Mutations at the interface of a minibinder and a VOC family protein

The target was a VOC family protein from Actinomycetota.

Target sequence: MKTIWIELAALDIDRANRFYAAVFGHDPIDVARGDGRAIVIIPGDPVVSLNETTGFLPDGHGTLPYFDVDASASEAVATVIEAGGSVVESISERPGYGFFALVADTEGNHFYVHSSTR

Starting minibinder: GKKIEFKKKLTTPEEKKLKELVEQFQAATDPAEKKKLYKRILRQMAKVMLENPDPAYPVMFYEIYKAAKPDVQ

This is the structural model for those sequences.
């Protein structure tokens, strides 16, 4: 099974856009808006979109994406907090597999941060 | 990169604008110009999805990303 695209819910597209840009260290991405909806497309493999659409709600109780970061796990967690997210499970090591933290974005979506360094 | 081909007919004005941007991107040789055009492509892909939430667009847009990746990373 190969994942090509993930859609993440946003309640406030502008703060979600800033959060992901800060945590993953990419350039600001223009928001497309229309008919009370908004979309940001974050290029990657998979592609990730942030979607502000009525009835599409953040989820912290099901699917958990694992995202690599270029920073250390500690730096990434600090950036998550500074960008308005929160820590759900603090940094833990799995020897040979690196460091993991379970976090929530500004919208309430949960994901793992992974880095090779603490 | 790879030549980008559209397997879906692009009939709406926003879809046609996307095709034009992709063609300009493929024709451009200056890396700074390619990066600027790619940012415009990302916005236009989002506009196309807003216009019509067709599940074929994520597949098409993923193919555009893969073809553009060597020039914009």
């Amino acid at each position: 099974m190969k994942t090509i695209w993930i859609e993440l819910a946003a309640l406030d597209i502008d703060r979600a856009n800033r959060f992901y840009a800060a945590v993953f260290g990419h350039d600001p991405i223009d928001v497309a808006r229309g008919d009370g909806r908004a979309i940001v497309i974050i290029p990657g493999d998979p592609v990730v979109s942030l979607n502000e659409t009525t009835g599409f709600l953040p989820d912290g109780h099901g699917t958990l994406p694992y995202f690599d970061v270029d920073a250390s796990a500690s730096e990434a967690v600090a950036t998550v907090i500074e960008a308005g997210g929160s820590v759900v499970e603090s940094i833990s090591e799995r020897p040979g597999y690196g460091f993991f933290a379970l976090v929530a974005d500004t919208e309430g979506n949960h994901f793992y941060v992974h880095s090779s360094t603490r | 990169g790879k030549k980008i081909e559209f397997k879906k007919k692009l009939t709406t004005p926003e879809e046609k604008k996307l095709k034009e941007l992709v063609e300009q991107f493929q024709a451009a040789t200056d890396p700074a110009e390619k990066k600027k055009l790619y940012k415009r492509i990302l916005r236009q892909m989002a506009k196309v999805m807003l216009e019509n939430p067709d599940p074929a667009y994520p597949v098409m847009f993923y193919e555009i990303y893969k073809a553009a990746k060597p020039d914009v990373q």

All structures and effects on binding described here were computed, and none has been tested by experiment.

The first variant was P58K+Y65W, in the binder's third helix. P58 had rested against the target's W5, and Y65 against its P43, G44, D45 and V47. The calculation strongly favored the pair, and this variant became the parent. K58 kept the W5 contact and formed a salt bridge with the target's E7, while W65 lay against its D45 and P46 and hydrogen-bonded to the backbone of G44 and P46. Either mutation could have supplied the gain.

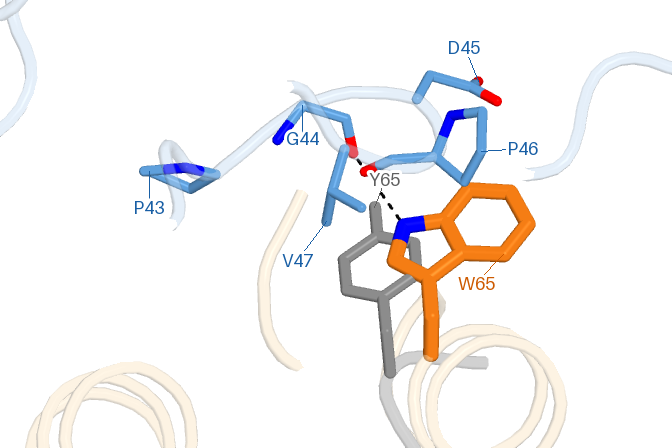
Y65W beside target residues P43 to V47, with the old side chain gray, the new one orange and the target blue. Dashes in these pictures mark polar contacts in a single prediction; a bond that most other predictions lack is treated as absent in the text.

A46I enlarged an alanine in the binder's second helix that sat against the target's I39 and I41. It ranked far worse than the parent. The isoleucine touched only I41, and the binder's neighboring M45 lost its own contact there. A branched side chain was probably too bulky for this close fit.

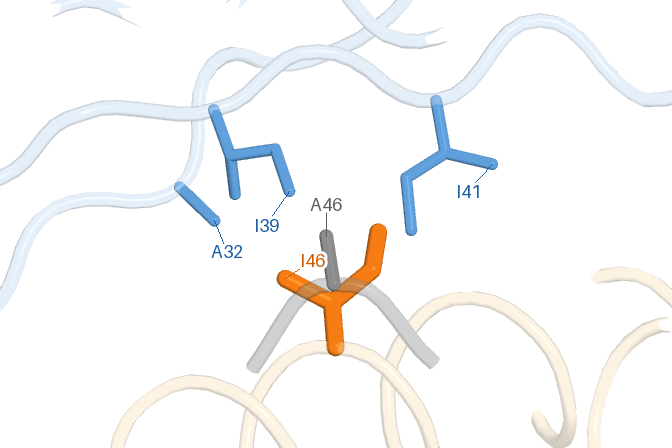
A46I with the target's A32, I39 and I41.

Next came M45D, at the methionine that leaned on the target's I41. This was predicted to destabilize the complex severely, and the binder could not be placed reliably. A short, charged side chain is presumably a poor partner for a greasy isoleucine.

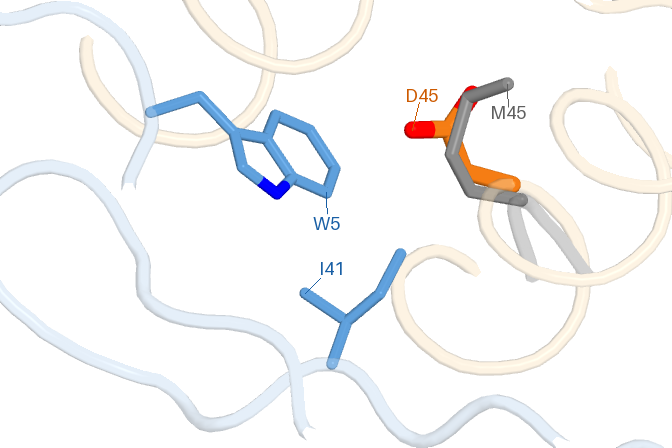
M45D, laid onto the parent's pose, with the target's W5 and I41.

R43H+A46I replaced the arginine lying against the target's D30, along with the alanine facing its I39 and I41. The variant was heavily disfavored. H43 made no lasting contact, I46 touched the target's A32 and I41, and the binder's M45 again came away from I41. Since A46I had done badly alone, the histidine's share was unclear.

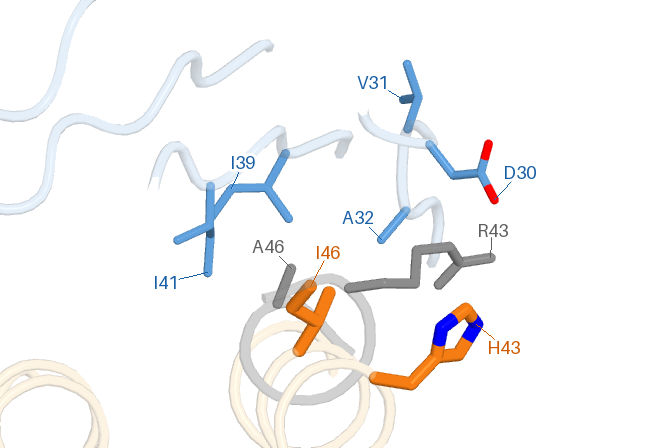
R43H+A46I with the target's D30, V31, A32, I39 and I41.

L50E changed a second-helix leucine that nestled among the target's A32, R33, R37 and I39 and shared a backbone hydrogen bond with R37. It was predicted to bind far worse, with no dependable binding arrangement. Nearby arginines might seem to invite an acid, but the leucine was probably supplying nonpolar packing that glutamate could not replace.

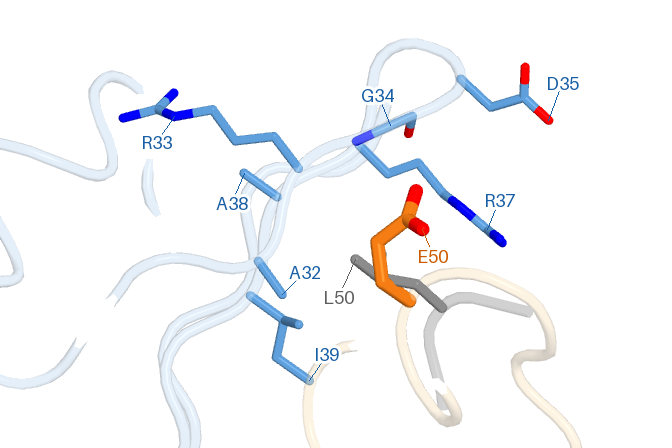
L50E with target residues A32 to D35 and R37 to I39.

L50D put a shorter acid in place of the same leucine. It too ranked far below the parent, and its placement was uncertain. Together, the two variants suggested that this site tolerates a carboxylate poorly at either length.

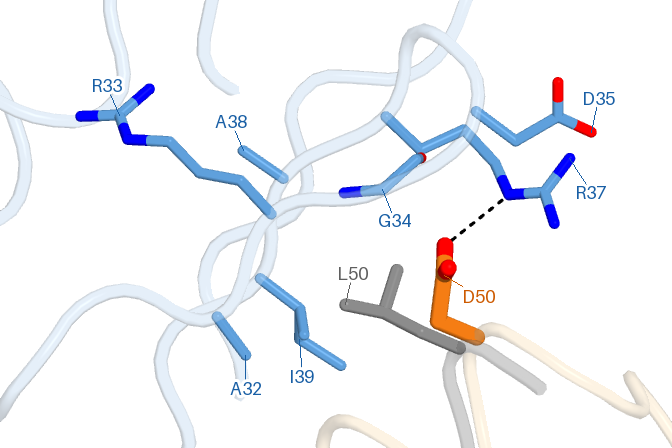
L50D with target residues A32 to D35 and R37 to I39.

Y62Q+K69R altered the third helix, where Y62 lay across the target's K2, I4 and P46 and K69 formed a salt bridge with its D45. The calculation strongly disfavored the pair and gave no trustworthy pose. Arginine preserves the positive charge, so losing the aromatic ring was the likelier cause, though this was not isolated.

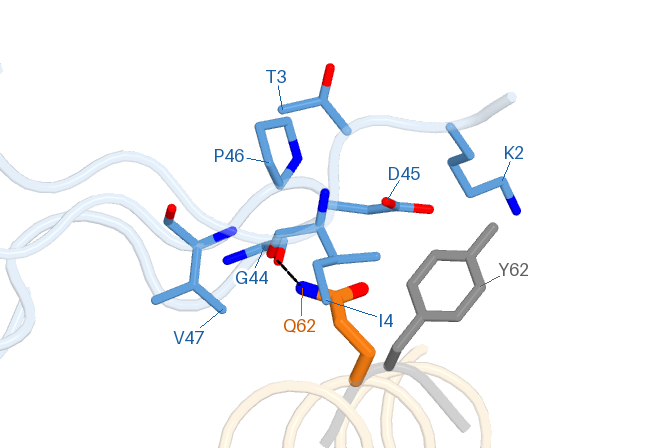
Y62Q with target residues K2 to I4 and G44 to V47.

V59N+Y62I replaced that tyrosine again, together with a valine that only grazed the target's I4. The predicted complex was much less stable, and its geometry was unresolved. Hydrophobicity alone may not suffice at binder position 62, although the asparagine could also have hurt.

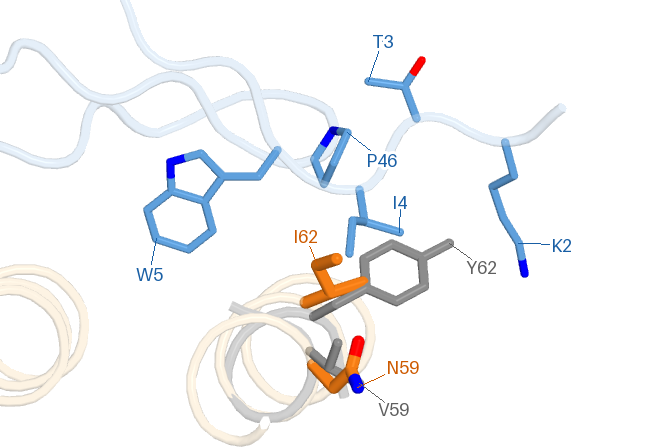
V59N+Y62I, laid onto the parent's pose, with target residues K2 to W5 and P46.

A46S+Y62Q combined a change facing the target's I39 and I41 with one facing its K2, I4 and P46. It ranked far worse. S46 merely brushed the target's A32, I39 and I41, and the binder's M45 lost I41. Q62 touched I4 and hydrogen-bonded to its backbone, but reached neither K2 nor P46. The new bond apparently did not repay the lost packing.

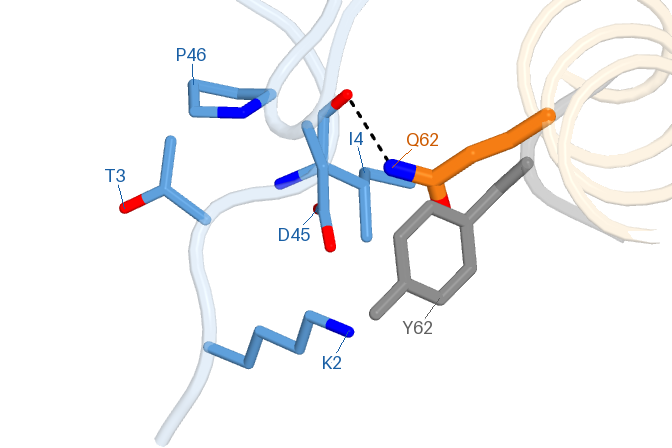
Y62Q with the target's K2, T3, I4, D45 and P46.

R43K+V59Y exchanged the arginine beside the target's D30 and the valine at the edge of its I4. The variant was predicted to bind worse. Yet K43 formed a salt bridge with D30, Y59 settled against I4, and the binder's L50 picked up the target's A38. These contacts did not explain the decline.

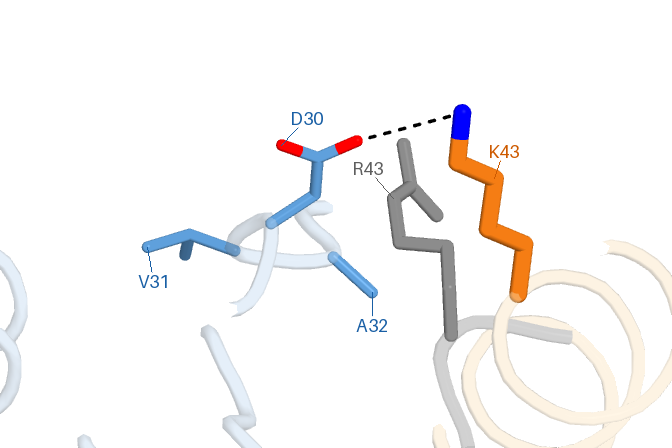
R43K with the target's D30, V31 and A32.

M49I+F61M changed two residues that flanked the target's W5, with F61 also touching its V47. The calculation disfavored it. Both replacements still met W5, and the binder's L50 gained the target's A38, but M61 did not reach V47 and the binder's K58 no longer lay against E7. The original shapes may have fitted better around the tryptophan.

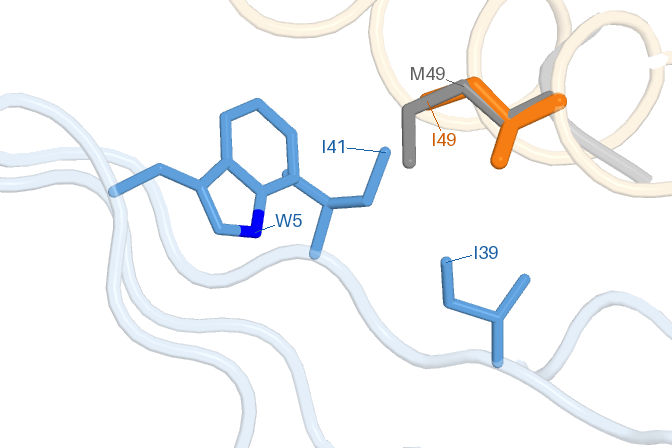
M49I with the target's W5, I39 and I41.

A46F+Y62K replaced the alanine against the target's I39 and I41 and the tyrosine over its K2, I4 and P46. It ranked far worse, and the binder had no well-defined position. The phenylalanine may have crowded the isoleucines, and the lysine may have been repelled by the target's K2.

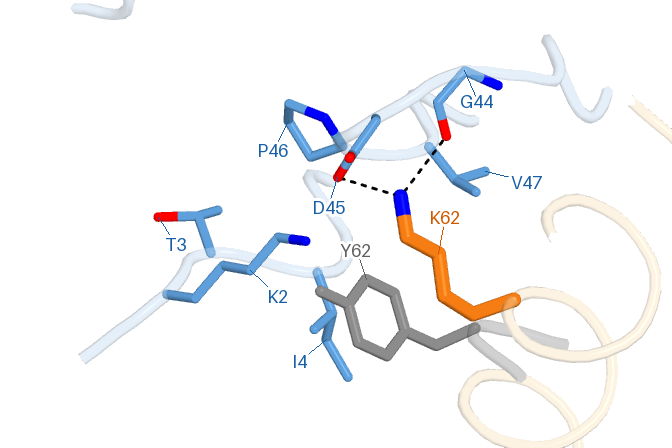
Y62K with target residues K2 to I4 and G44 to V47.

Y38F removed the hydroxyl from a second-helix tyrosine that, in the parent, only skimmed the target's P43. It was predicted to stabilize the complex and was carried forward. F38 made fuller contact with P43, and the binder's L50 gained the target's A38, although W65 lost its packing against the target's D45. A less polar ring probably sat more comfortably on the proline.

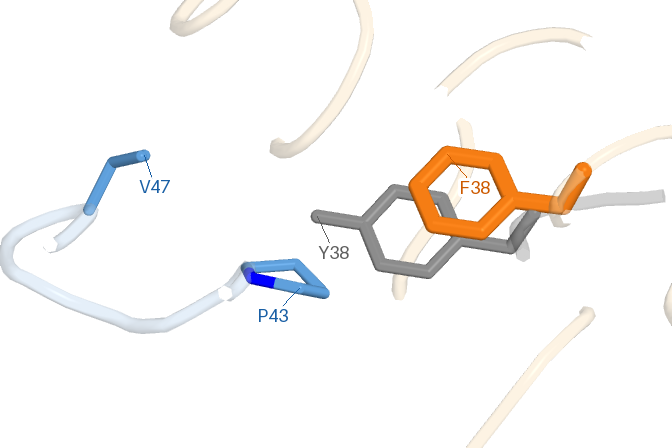
Y38F with the target's P43 and V47.

K58P+Y62H restored the starting proline in place of the lysine that contacted the target's W5 and E7. It also replaced Y62, which in this parent touched the target's K2, I4 and D45 and hydrogen-bonded to K2 and D45. The variant ranked worse. P58 kept only W5, H62 kept only I4, and the binder's M49 lost the target's I41. The binder's W65 and K69 gained polar contacts with the target's D45, but these seemingly did not compensate.

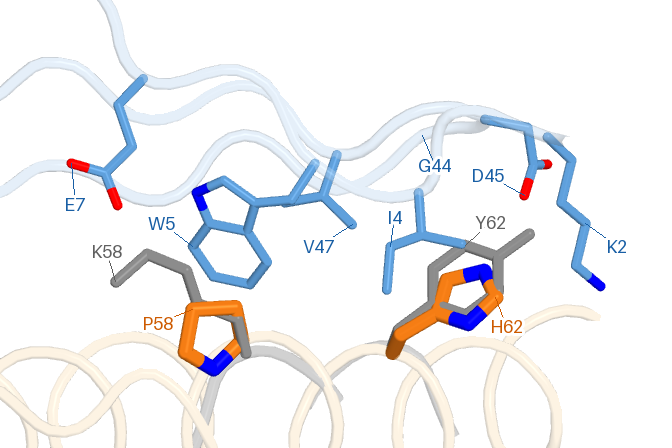
K58P+Y62H with the target's K2, I4, W5, E7, G44, D45 and V47.

F38Y+Y62S returned the hydroxyl to the ring on the target's P43 and shrank the tyrosine spanning its K2, I4 and D45. Predicted binding was far worse. Y38 still met P43, but S62 made only a hydrogen bond to the backbone of I4. The binder's L42 and M49 lost the target's I41, and K66 came near its like-charged K2, though K69 gained a salt bridge with its D45. Both the reversal and the missing ring probably contributed.

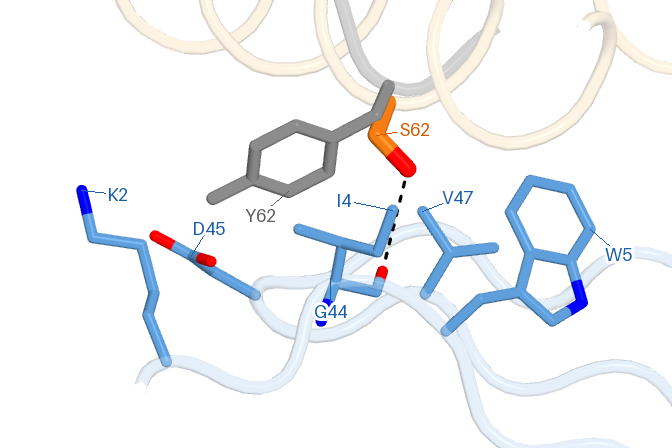
Y62S with the target's K2, I4, W5, G44, D45 and V47.

L42V+R43Y changed adjacent second-helix residues. L42 had touched the target's I41 and P43, and R43 had formed a salt bridge with its D30. The calculation favored this variant, making it the new parent. V42 kept only I41, while Y43 stretched along the target's D30, V31 and A32. The binder's K47 now met A32 and hydrogen-bonded to the backbone of the target's R33, although K66 lay near its K2. Broader packing may have outweighed the lost salt bridge, but neither mutation was tried alone.

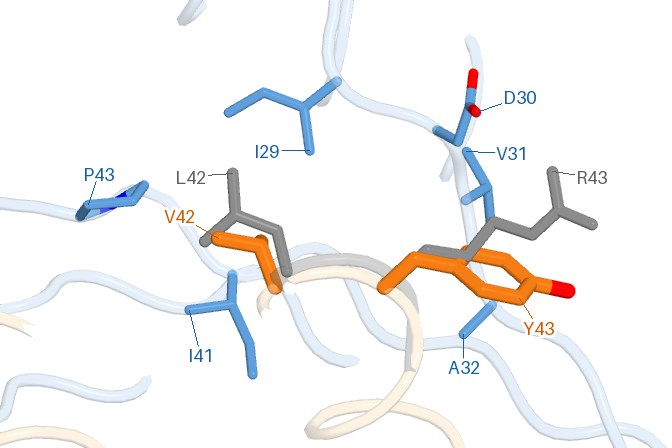
L42V+R43Y with target residues I29 to A32, I41 and P43.

That variant, carrying Y38F+L42V+R43Y+P58K+Y65W, was the best overall. It ranked far better than the start, and its interface was predicted with confidence.

Final minibinder: GKKIEFKKKLTTPEEKKLKELVEQFQAATDPAEKKKLFKRIVYQMAKVMLENPDPAYKVMFYEIWKAAKPDVQ

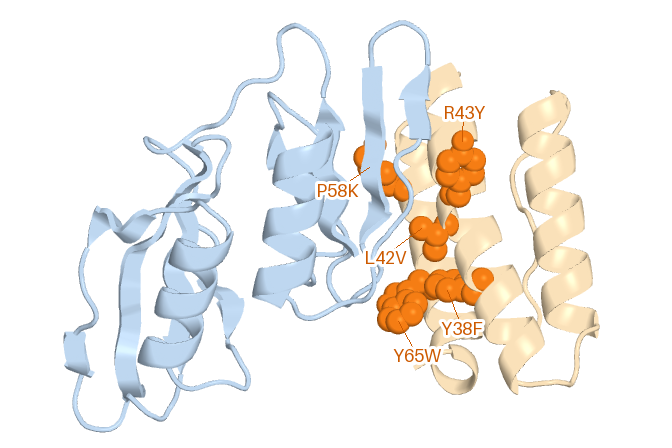
The final complex, with the target pale blue, the binder pale orange and the side chains that differ from the start as orange spheres.

For this target, the predictions favored a closely fitted nonpolar core. The binder's M45, small A46 and L50 covered the target's strands around I41, I39 and A32, while M49 and F61 flanked its W5. Acids at binder position 45 or 50 and extra bulk at 46 were strongly disfavored.

Around that core, the predictions favored aromatic rings, most clearly phenylalanine at binder position 38 against the target's P43. Tyrosine at 62 appeared worth keeping for its reach across the target's K2, I4 and D45, since every variant replacing it ranked worse, though each carried another mutation. The remaining gains came in pairs: lysine at 58 by the target's E7 with tryptophan at 65 on its G44 loop, and valine at 42 by its I41 with tyrosine at 43 along D30 to A32. An added salt bridge or hydrogen bond did not guarantee better predicted binding, especially when packing was lost with it.